Mutating a minibinder against AlaX-S

The target is the alanyl-tRNA editing protein AlaX-S from Pyrococcus horikoshii.

Target sequence: MYSIEVRTHSALHVVKGAVVKVLGSEAKWTYSTYVKGNKGVLIVKFDRKPSDEEIREIERLANEKVKENAPIKIYELPREEAEKMFGEDMYDLFPVPEDVRILKVVVIEDWNVNACNKEHTKTTGEIGPIKIRKVRFRKSKGLLEIHFELLELENPS

Starting binder sequence: QESPLDRAFDGVYDHVLASDADDDEDPELTALVDAAGRVMDEYGTPEDEAEFLALYREYFGDDLQ

Here is the predicted structure of the unmutated complex.
């Protein structure tokens, strides 16, 4: 049984994958994230505010990935090997500190690859339903804020 | 009992949901969202935590009791 925060951290990867699927590779660079309890915030570079239809599609695709119950794999690799295997797409907009020599890379196949040292669920199904609550667009910096939360599981045990 | 940090995170999140302003119209709220991200970053520091709480108190007027 995973804590709500582990589930919400895992949801960041699912939401990010959905964002890139709907909005394209221009949205692949994560600026910032945070998680508290069942509440998550994902901020990515993007040059416009998505339409309501695009937002609904992001939410729909994220929840379809949850229903797929796909594996969430973690690779622990020397930094140079991780970079060779996954390229720069595993990084956020800002670099991992240079003195970090071993990376944990979280992989949802054909969906999301990110260096991340947090604990995650073993599958996307263990995350549960996701609801996007608010989308803000920071026009001056070209940043898109996505505020989401996990909904209650019907029967988690 | 919920910590001041926990209440601050919830307060910022809830306030963003209630706000109709874009971030360009409320740069102090934007600074709060960014500070929250630095606290929760895998390389976040106690100094990041102190900065977030100070910004929160400035924005909400000491509403962390």
């Amino acid at each position: 049984m995973y804590s709500i925060e582990v589930r919400t951290h895992s949801a960041l990867h699912v939401v990010k994958g959905a964002v890139v699927k709907v909005l394209g590779s221009e949205a692949k660079w994560t600026y910032s994230t945070y998680v508290k309890g069942n509440k998550g915030v994902l901020i990515v570079k993007f040059d416009r505010k998505p339409s309501d239809e695009e937002i609904r599609e992001i939410e729909r695709l994220a929840n379809e990935k949850v229903k797929e119950n796909a594996p969430i794999k973690i690779y622990e690799l020397p930094r140079e090997e991780a970079e060779k295997m996954f390229g720069e797409d595993m990084y956020d907009l800002f670099p991992v500190p240079e003195d970090v020599r071993i990376l944990k890379v979280v992989v949802i196949e054909d969906w999301n690859v990110n260096a991340c040292n947090k604990e995650h669920t073993k599958t996307t199904g263990e995350i549960g339903p996701i609801k996007i609550r608010k989308v803000r667009f920071r026009k001056s910096k070209g940043l898109l804020e996505i505020h989401f939360e996990l909904l209650e599981l019907e029967n988690p045990s | 009992q919920e910590s001041p940090l926990d209440r601050a995170f919830d307060g910022v999140y809830d306030h963003v949901l209630a706000s109709d302003a874009d971030d360009d119209e409320d740069p102090e709220l934007t600074a709060l969202v960014d500070a929250a991200g630095r606290v929760m970053d895998e390389y976040g520091t106690p100094e990041d935590e102190a900065e977030f709480l100070a910004l929160y108190r400035e924005y909400f007027g000491d509403d962390l009791q």

All structures and binding outcomes here are computed predictions, not measurements.

What happens on mutating the binder's glutamate 42 to glycine? This loop glutamate rests against target Asn117 and hydrogen-bonds to it.

Result: The modelled interaction gets weaker. Glycine only grazes target Asn117 and Lys118, so the lost side-chain bonds probably mattered.

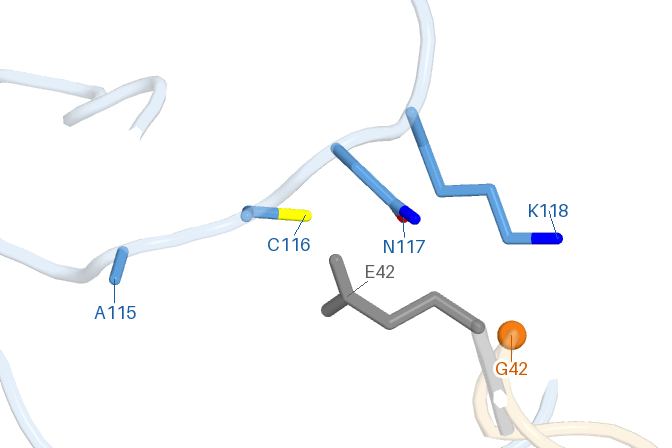
Glutamate 42 to glycine near target Cys116, Asn117 and Lys118, with the old side chain gray, the new orange and the target blue. These views use one predicted model apiece and draw its polar contacts as dashes; the text follows the consensus of the predictions, so the two can differ.

What about taking the same glutamate 42 to tryptophan?

Result: Predicted affinity falls. Tryptophan finds no lasting contact, suggesting that bulk cannot replace a polar partner for target Asn117.

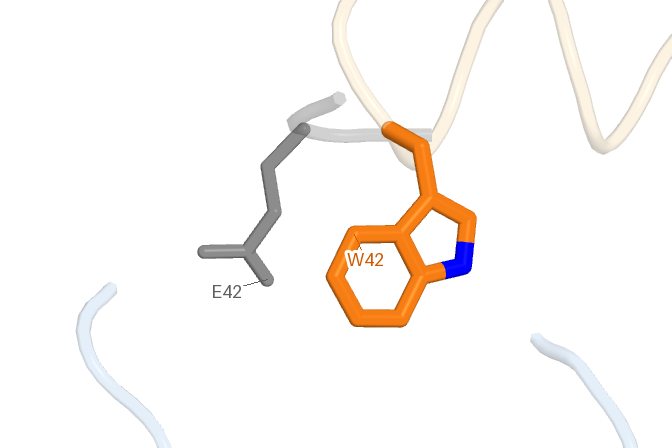
Glutamate 42 to tryptophan, with the old binder laid onto the new pose.

How does tyrosine 13 to glutamine fare? On the binder's first helix, this tyrosine lies against target Lys39, Val41 and His147 and hydrogen-bonds to the backbone of Phe148.

Result: The design ranks lower. Glutamine hydrogen-bonds to target His147 but loses Val41, which a broad ring probably covers better.

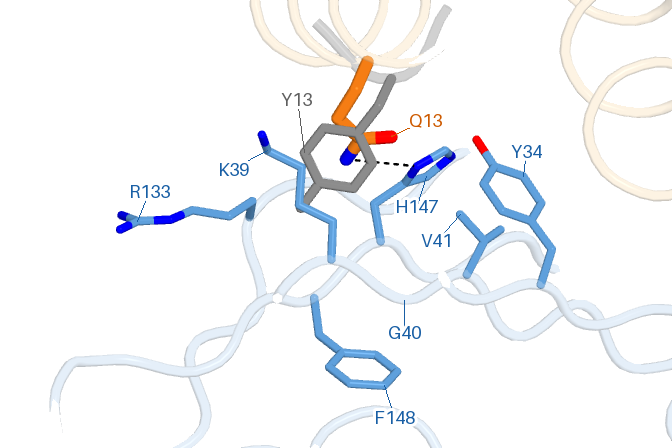
Tyrosine 13 to glutamine among target Lys39, Val41, His147 and Phe148.

And tyrosine 13 to phenylalanine, which removes only the hydroxyl?

Result: Predicted affinity holds steady, and the mutation is not kept. The bond to target Phe148 goes, but the ring retains Lys39, Val41 and His147 and adds Glu149. The ring appears to matter more than the hydroxyl.

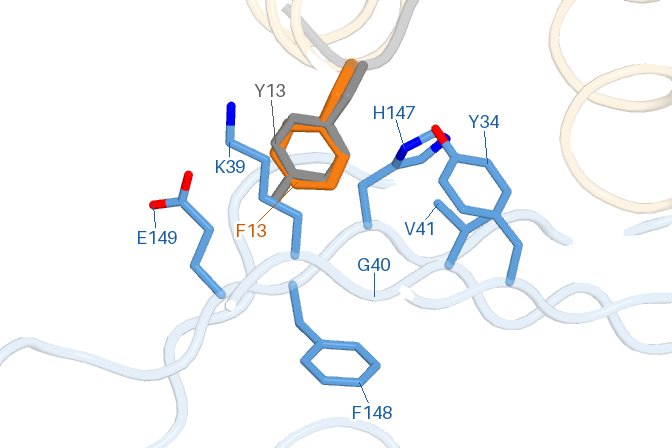
Tyrosine 13 to phenylalanine among target Lys39, Val41, His147 and Glu149.

What comes of changing aspartate 23 to tyrosine? It sits in the loop between the binder's helices, against target Arg138.

Result: The design ranks far lower and can no longer be placed reliably on the target. A small acidic residue may suit this basic patch or help shape the loop.

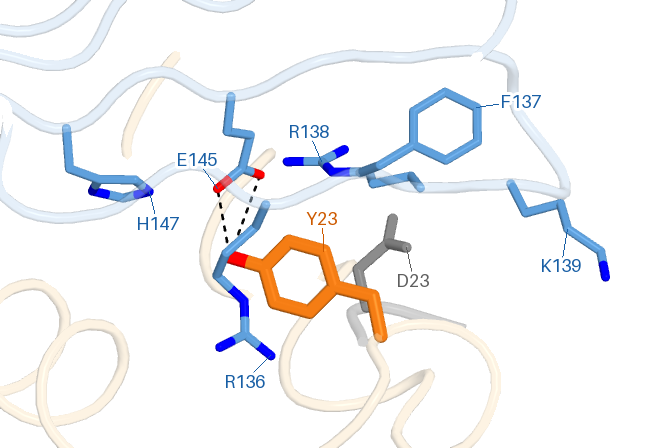
Aspartate 23 to tyrosine near target Arg136, Phe137 and Arg138.

What does tyrosine 43 to leucine do? This binder loop residue lies on target Val96, Pro97 and Val100.

Result: It is expected to hurt. Leucine merely brushes target Pro97 and, though hydrophobic, seems too short to span the patch.

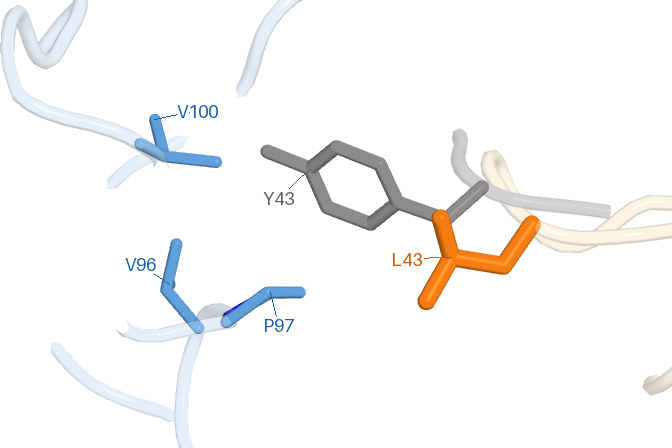
Tyrosine 43 to leucine beside target Val96, Pro97 and Val100.

How about alanine 21 to tyrosine, where the binder's loop only skims target Arg136?

Result: The ranking is about the same, so alanine stays. Tyr21 hydrogen-bonds to target Lys134 through its backbone, while its ring finds no evident partner.

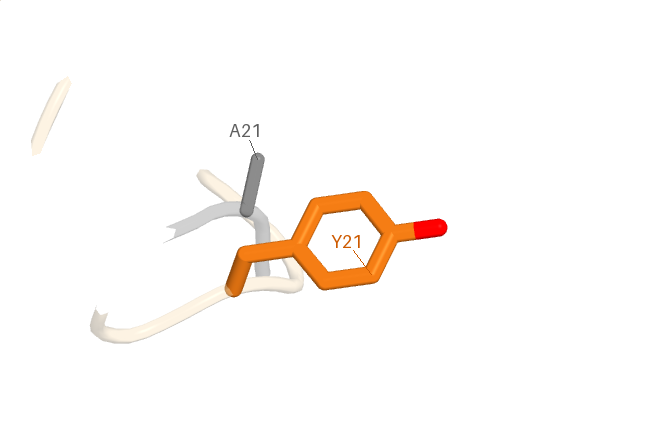
Alanine 21 to tyrosine in close-up.

What follows from valine 16 to tryptophan? This first-helix valine touches target Arg136 and His147.

Result: Predicted affinity hardly moves, and valine remains. Tryptophan reaches target Tyr34, Val41 and Ile43 and hydrogen-bonds to Glu145. Losses elsewhere, including binder Asp10's salt bridge to target Lys39, may cancel those gains.

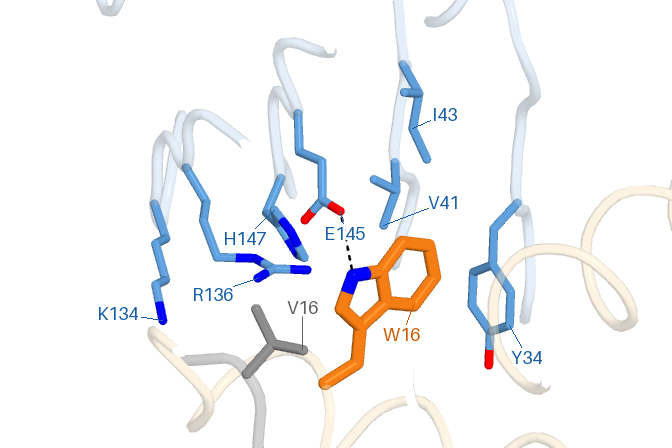
Valine 16 to tryptophan among target Tyr34, Val41, Ile43, Glu145 and His147.

What is the effect of aspartate 24 to tyrosine? This binder loop aspartate hydrogen-bonds to target Ser140.

Result: The modelled interaction is essentially unchanged, and the mutation is dropped. Packing against the same serine replaces the bond, apparently an even trade.

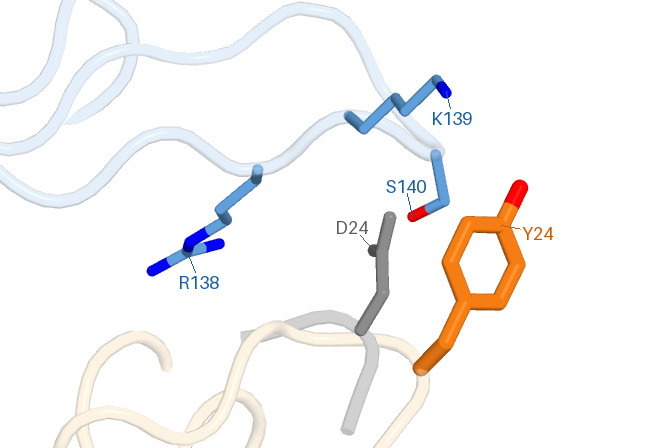
Aspartate 24 to tyrosine near target Arg138, Lys139 and Ser140.

What about glutamate 25 to serine, at a binder loop position with no stable target contact?

Result: Predicted affinity rises, and this becomes the working design. Serine makes no stable contact either, but binder Ala21 gains a backbone hydrogen bond to target Lys134, and binder Asp22 a salt bridge to target Lys49. The benefit may come from how the loop settles.

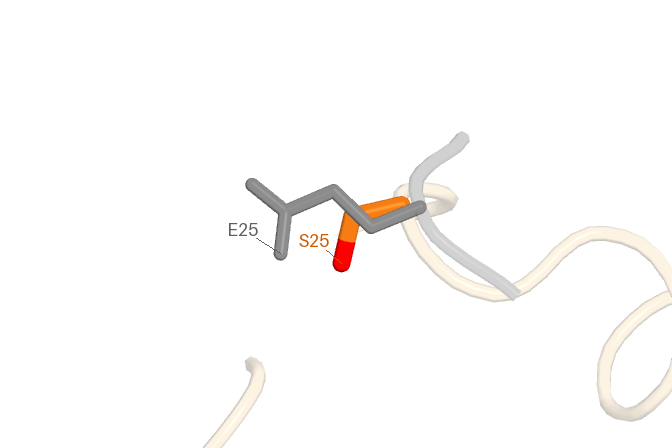
Glutamate 25 to serine in close-up.

How does the working design respond to aspartate 23 to lysine? The aspartate now only brushes target Arg136 and Phe137.

Result: Predicted affinity falls sharply, with no dependable binding arrangement. Such light contacts do not explain this. Both lysine and the earlier tyrosine remove a negative charge near target arginines, which may be the cause.

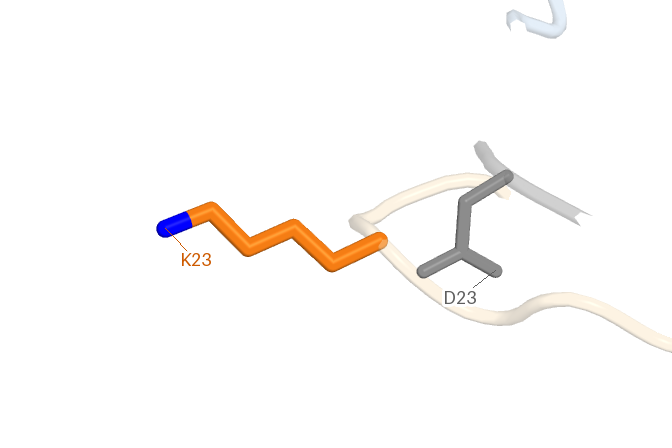
Aspartate 23 to lysine, with the old binder laid onto the new pose.

What happens with aspartate 6 to tyrosine? This first-helix residue rests against target Lys36 and forms a salt bridge with it.

Result: The modelled interaction gets weaker. Tyrosine still touches the lysine but cannot pair with its charge, the likely cost.

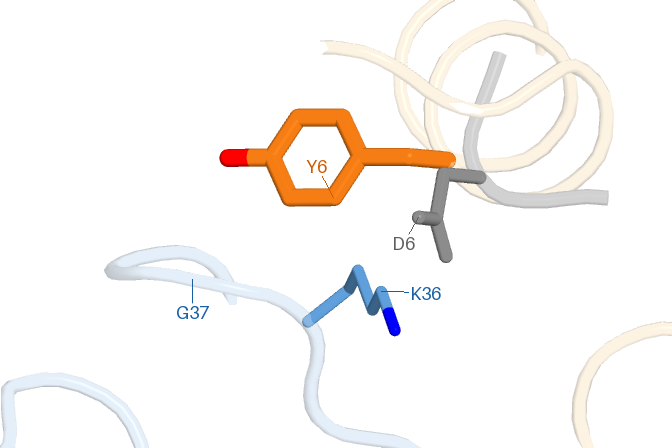
Aspartate 6 to tyrosine beside target Lys36 and Gly37.

How does alanine 21 to tyrosine fare with Ser25 in the binder? The alanine's backbone now hydrogen-bonds to target Lys134.

Result: In this round the design ranks far lower. That bond disappears, as does binder Met40's contact with target Tyr34. The once neutral mutation may now disturb a loop arrangement that the starting design lacked.

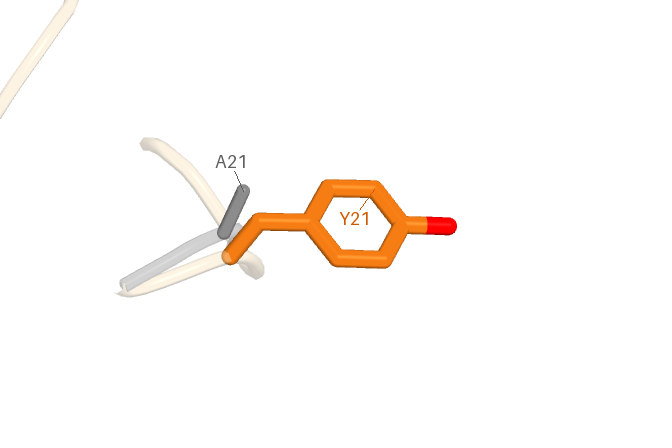
Alanine 21 to tyrosine in close-up.

What does aspartate 10 to glutamate change? This first-helix aspartate forms a salt bridge with target Lys39.

Result: The ranking stays level, and aspartate is retained. Glutamate keeps the bridge and also touches target Lys36, so charge seems to count for more than length.

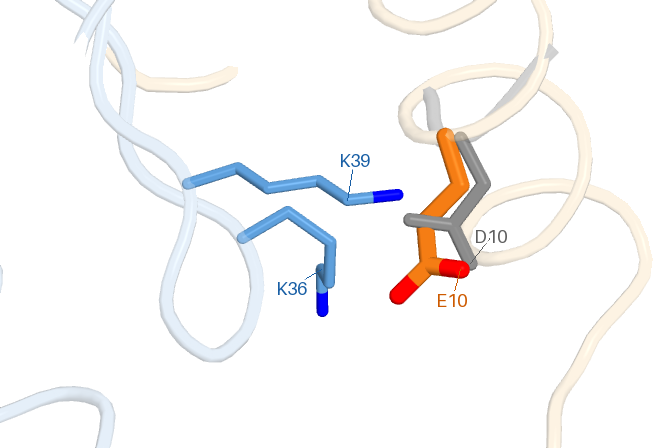
Aspartate 10 to glutamate beside target Lys36 and Lys39.

What does tyrosine 13 to glutamine do in the working design? The tyrosine still meets target Lys39, Val41, His147 and Phe148.

Result: It is again expected to hurt. Glutamine hydrogen-bonds to target Tyr34 and His147 but gives up Val41, and binder Asp6 and Asp10 lose their original salt bridges. New polar bonds seem a poor substitute for the ring.

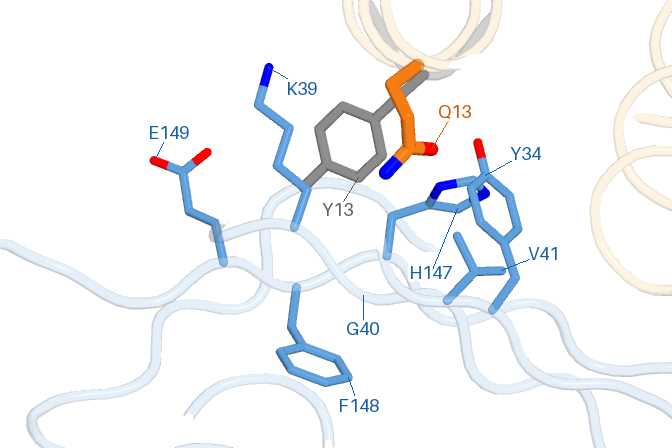
Tyrosine 13 to glutamine among target Tyr34, Lys39, Val41 and His147.

And threonine 30 to serine? On the binder's second helix, this threonine hydrogen-bonds to target Arg136 and leans on Arg138.

Result: The design ranks slightly higher, and Ser30 joins the working design. Both contacts survive, so the hydroxyl appears sufficient. A new salt bridge from binder Asp34 to target Lys141 may supply the small gain.

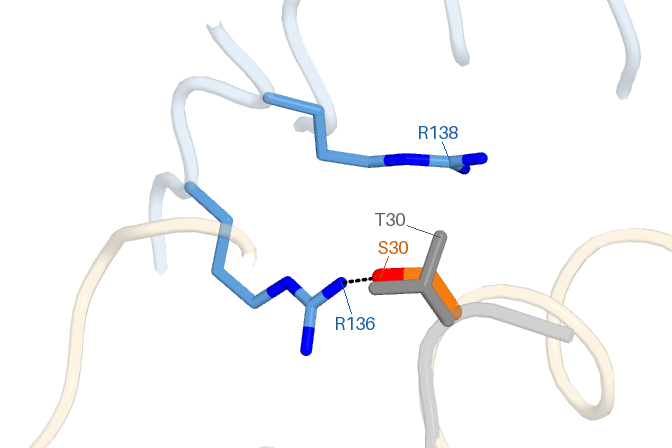
Threonine 30 to serine beside target Arg136 and Arg138.

What about alanine 21 to valine, where the binder's backbone bonds to target Lys134?

Result: Predicted affinity falls. Valine loses the bond and scarcely meets the lysine. With Ser25 present, the binder's loop seems to prefer a small residue here.

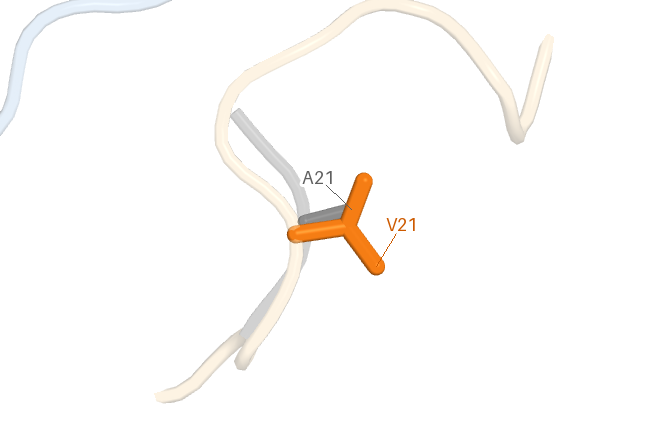
Alanine 21 to valine in close-up.

What comes of glycine 37 to tyrosine? This second-helix glycine lightly touches target Ser32, Thr33 and Tyr34.

Result: The modelled interaction gets much weaker. Tyrosine meets target Tyr31, Ile43 and Leu143 and hydrogen-bonds to Arg138 and Glu145, but the binder shifts, and its Asp6 and Phe9 lose their packing against target Lys36. The ring probably fits only by displacing the helices.

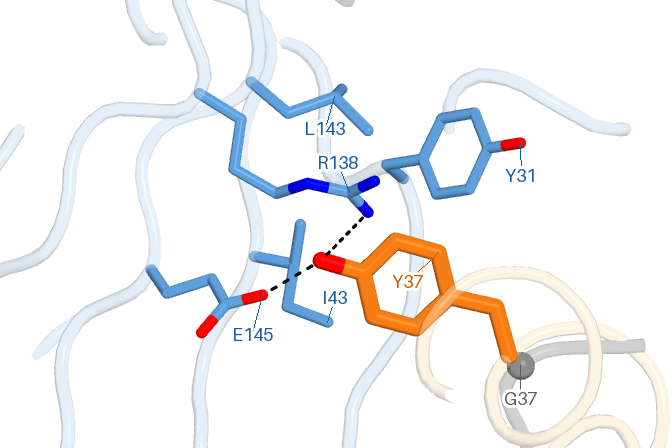
Glycine 37 to tyrosine among target Tyr31, Ile43, Arg138, Leu143 and Glu145, with the old binder laid onto the new pose.

How does leucine 17 to valine fare? This first-helix leucine contacts target Arg133, Lys134 and His147.

Result: Predicted affinity rises, and the mutation is kept. Valine retains target Arg133 and His147, while binder Tyr13 now also nestles against target Phe148. The shorter side chain may let the helix sit more snugly.

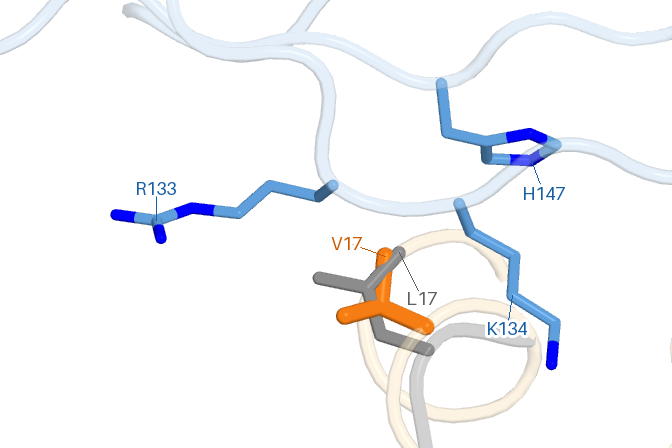
Leucine 17 to valine near target Arg133, Lys134 and His147.

The best design overall combines glutamate 25 to serine, threonine 30 to serine and leucine 17 to valine. It ranks far higher than the start, and its interface is predicted with confidence.

Final binder sequence: QESPLDRAFDGVYDHVVASDADDDSDPELSALVDAAGRVMDEYGTPEDEAEFLALYREYFGDDLQ

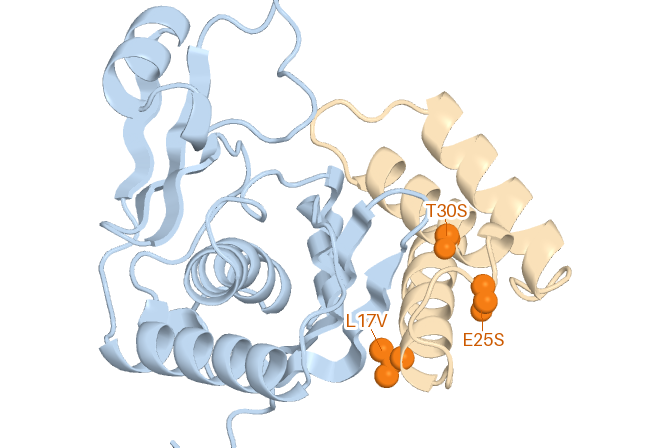
The final complex, with the target pale blue, the binder pale orange and the mutated side chains as orange spheres.

What does this target want from a binder? The predictions favor acidic side chains facing its basic ones: binder Asp6 with target Lys36, binder Asp10 and Asp14 with target Lys39, binder Asp22 with target Lys49, and binder Asp34 with target Arg138 and Lys141. They also favor aromatic rings at binder position 13, over target Val41 and His147, and at position 43, over target Val96, Pro97 and Val100. Beside target Asn117, binder Glu42 outranks both replacements tried.

Elsewhere on the binder, the predictions favor compact residues: valine at 17, alanine at 21, serine at 25 and 30, and glycine at 37. They argue against removing the negative charge at 6 or 23 and against adding bulk at 21 or 37, even where a larger side chain makes new contacts of its own.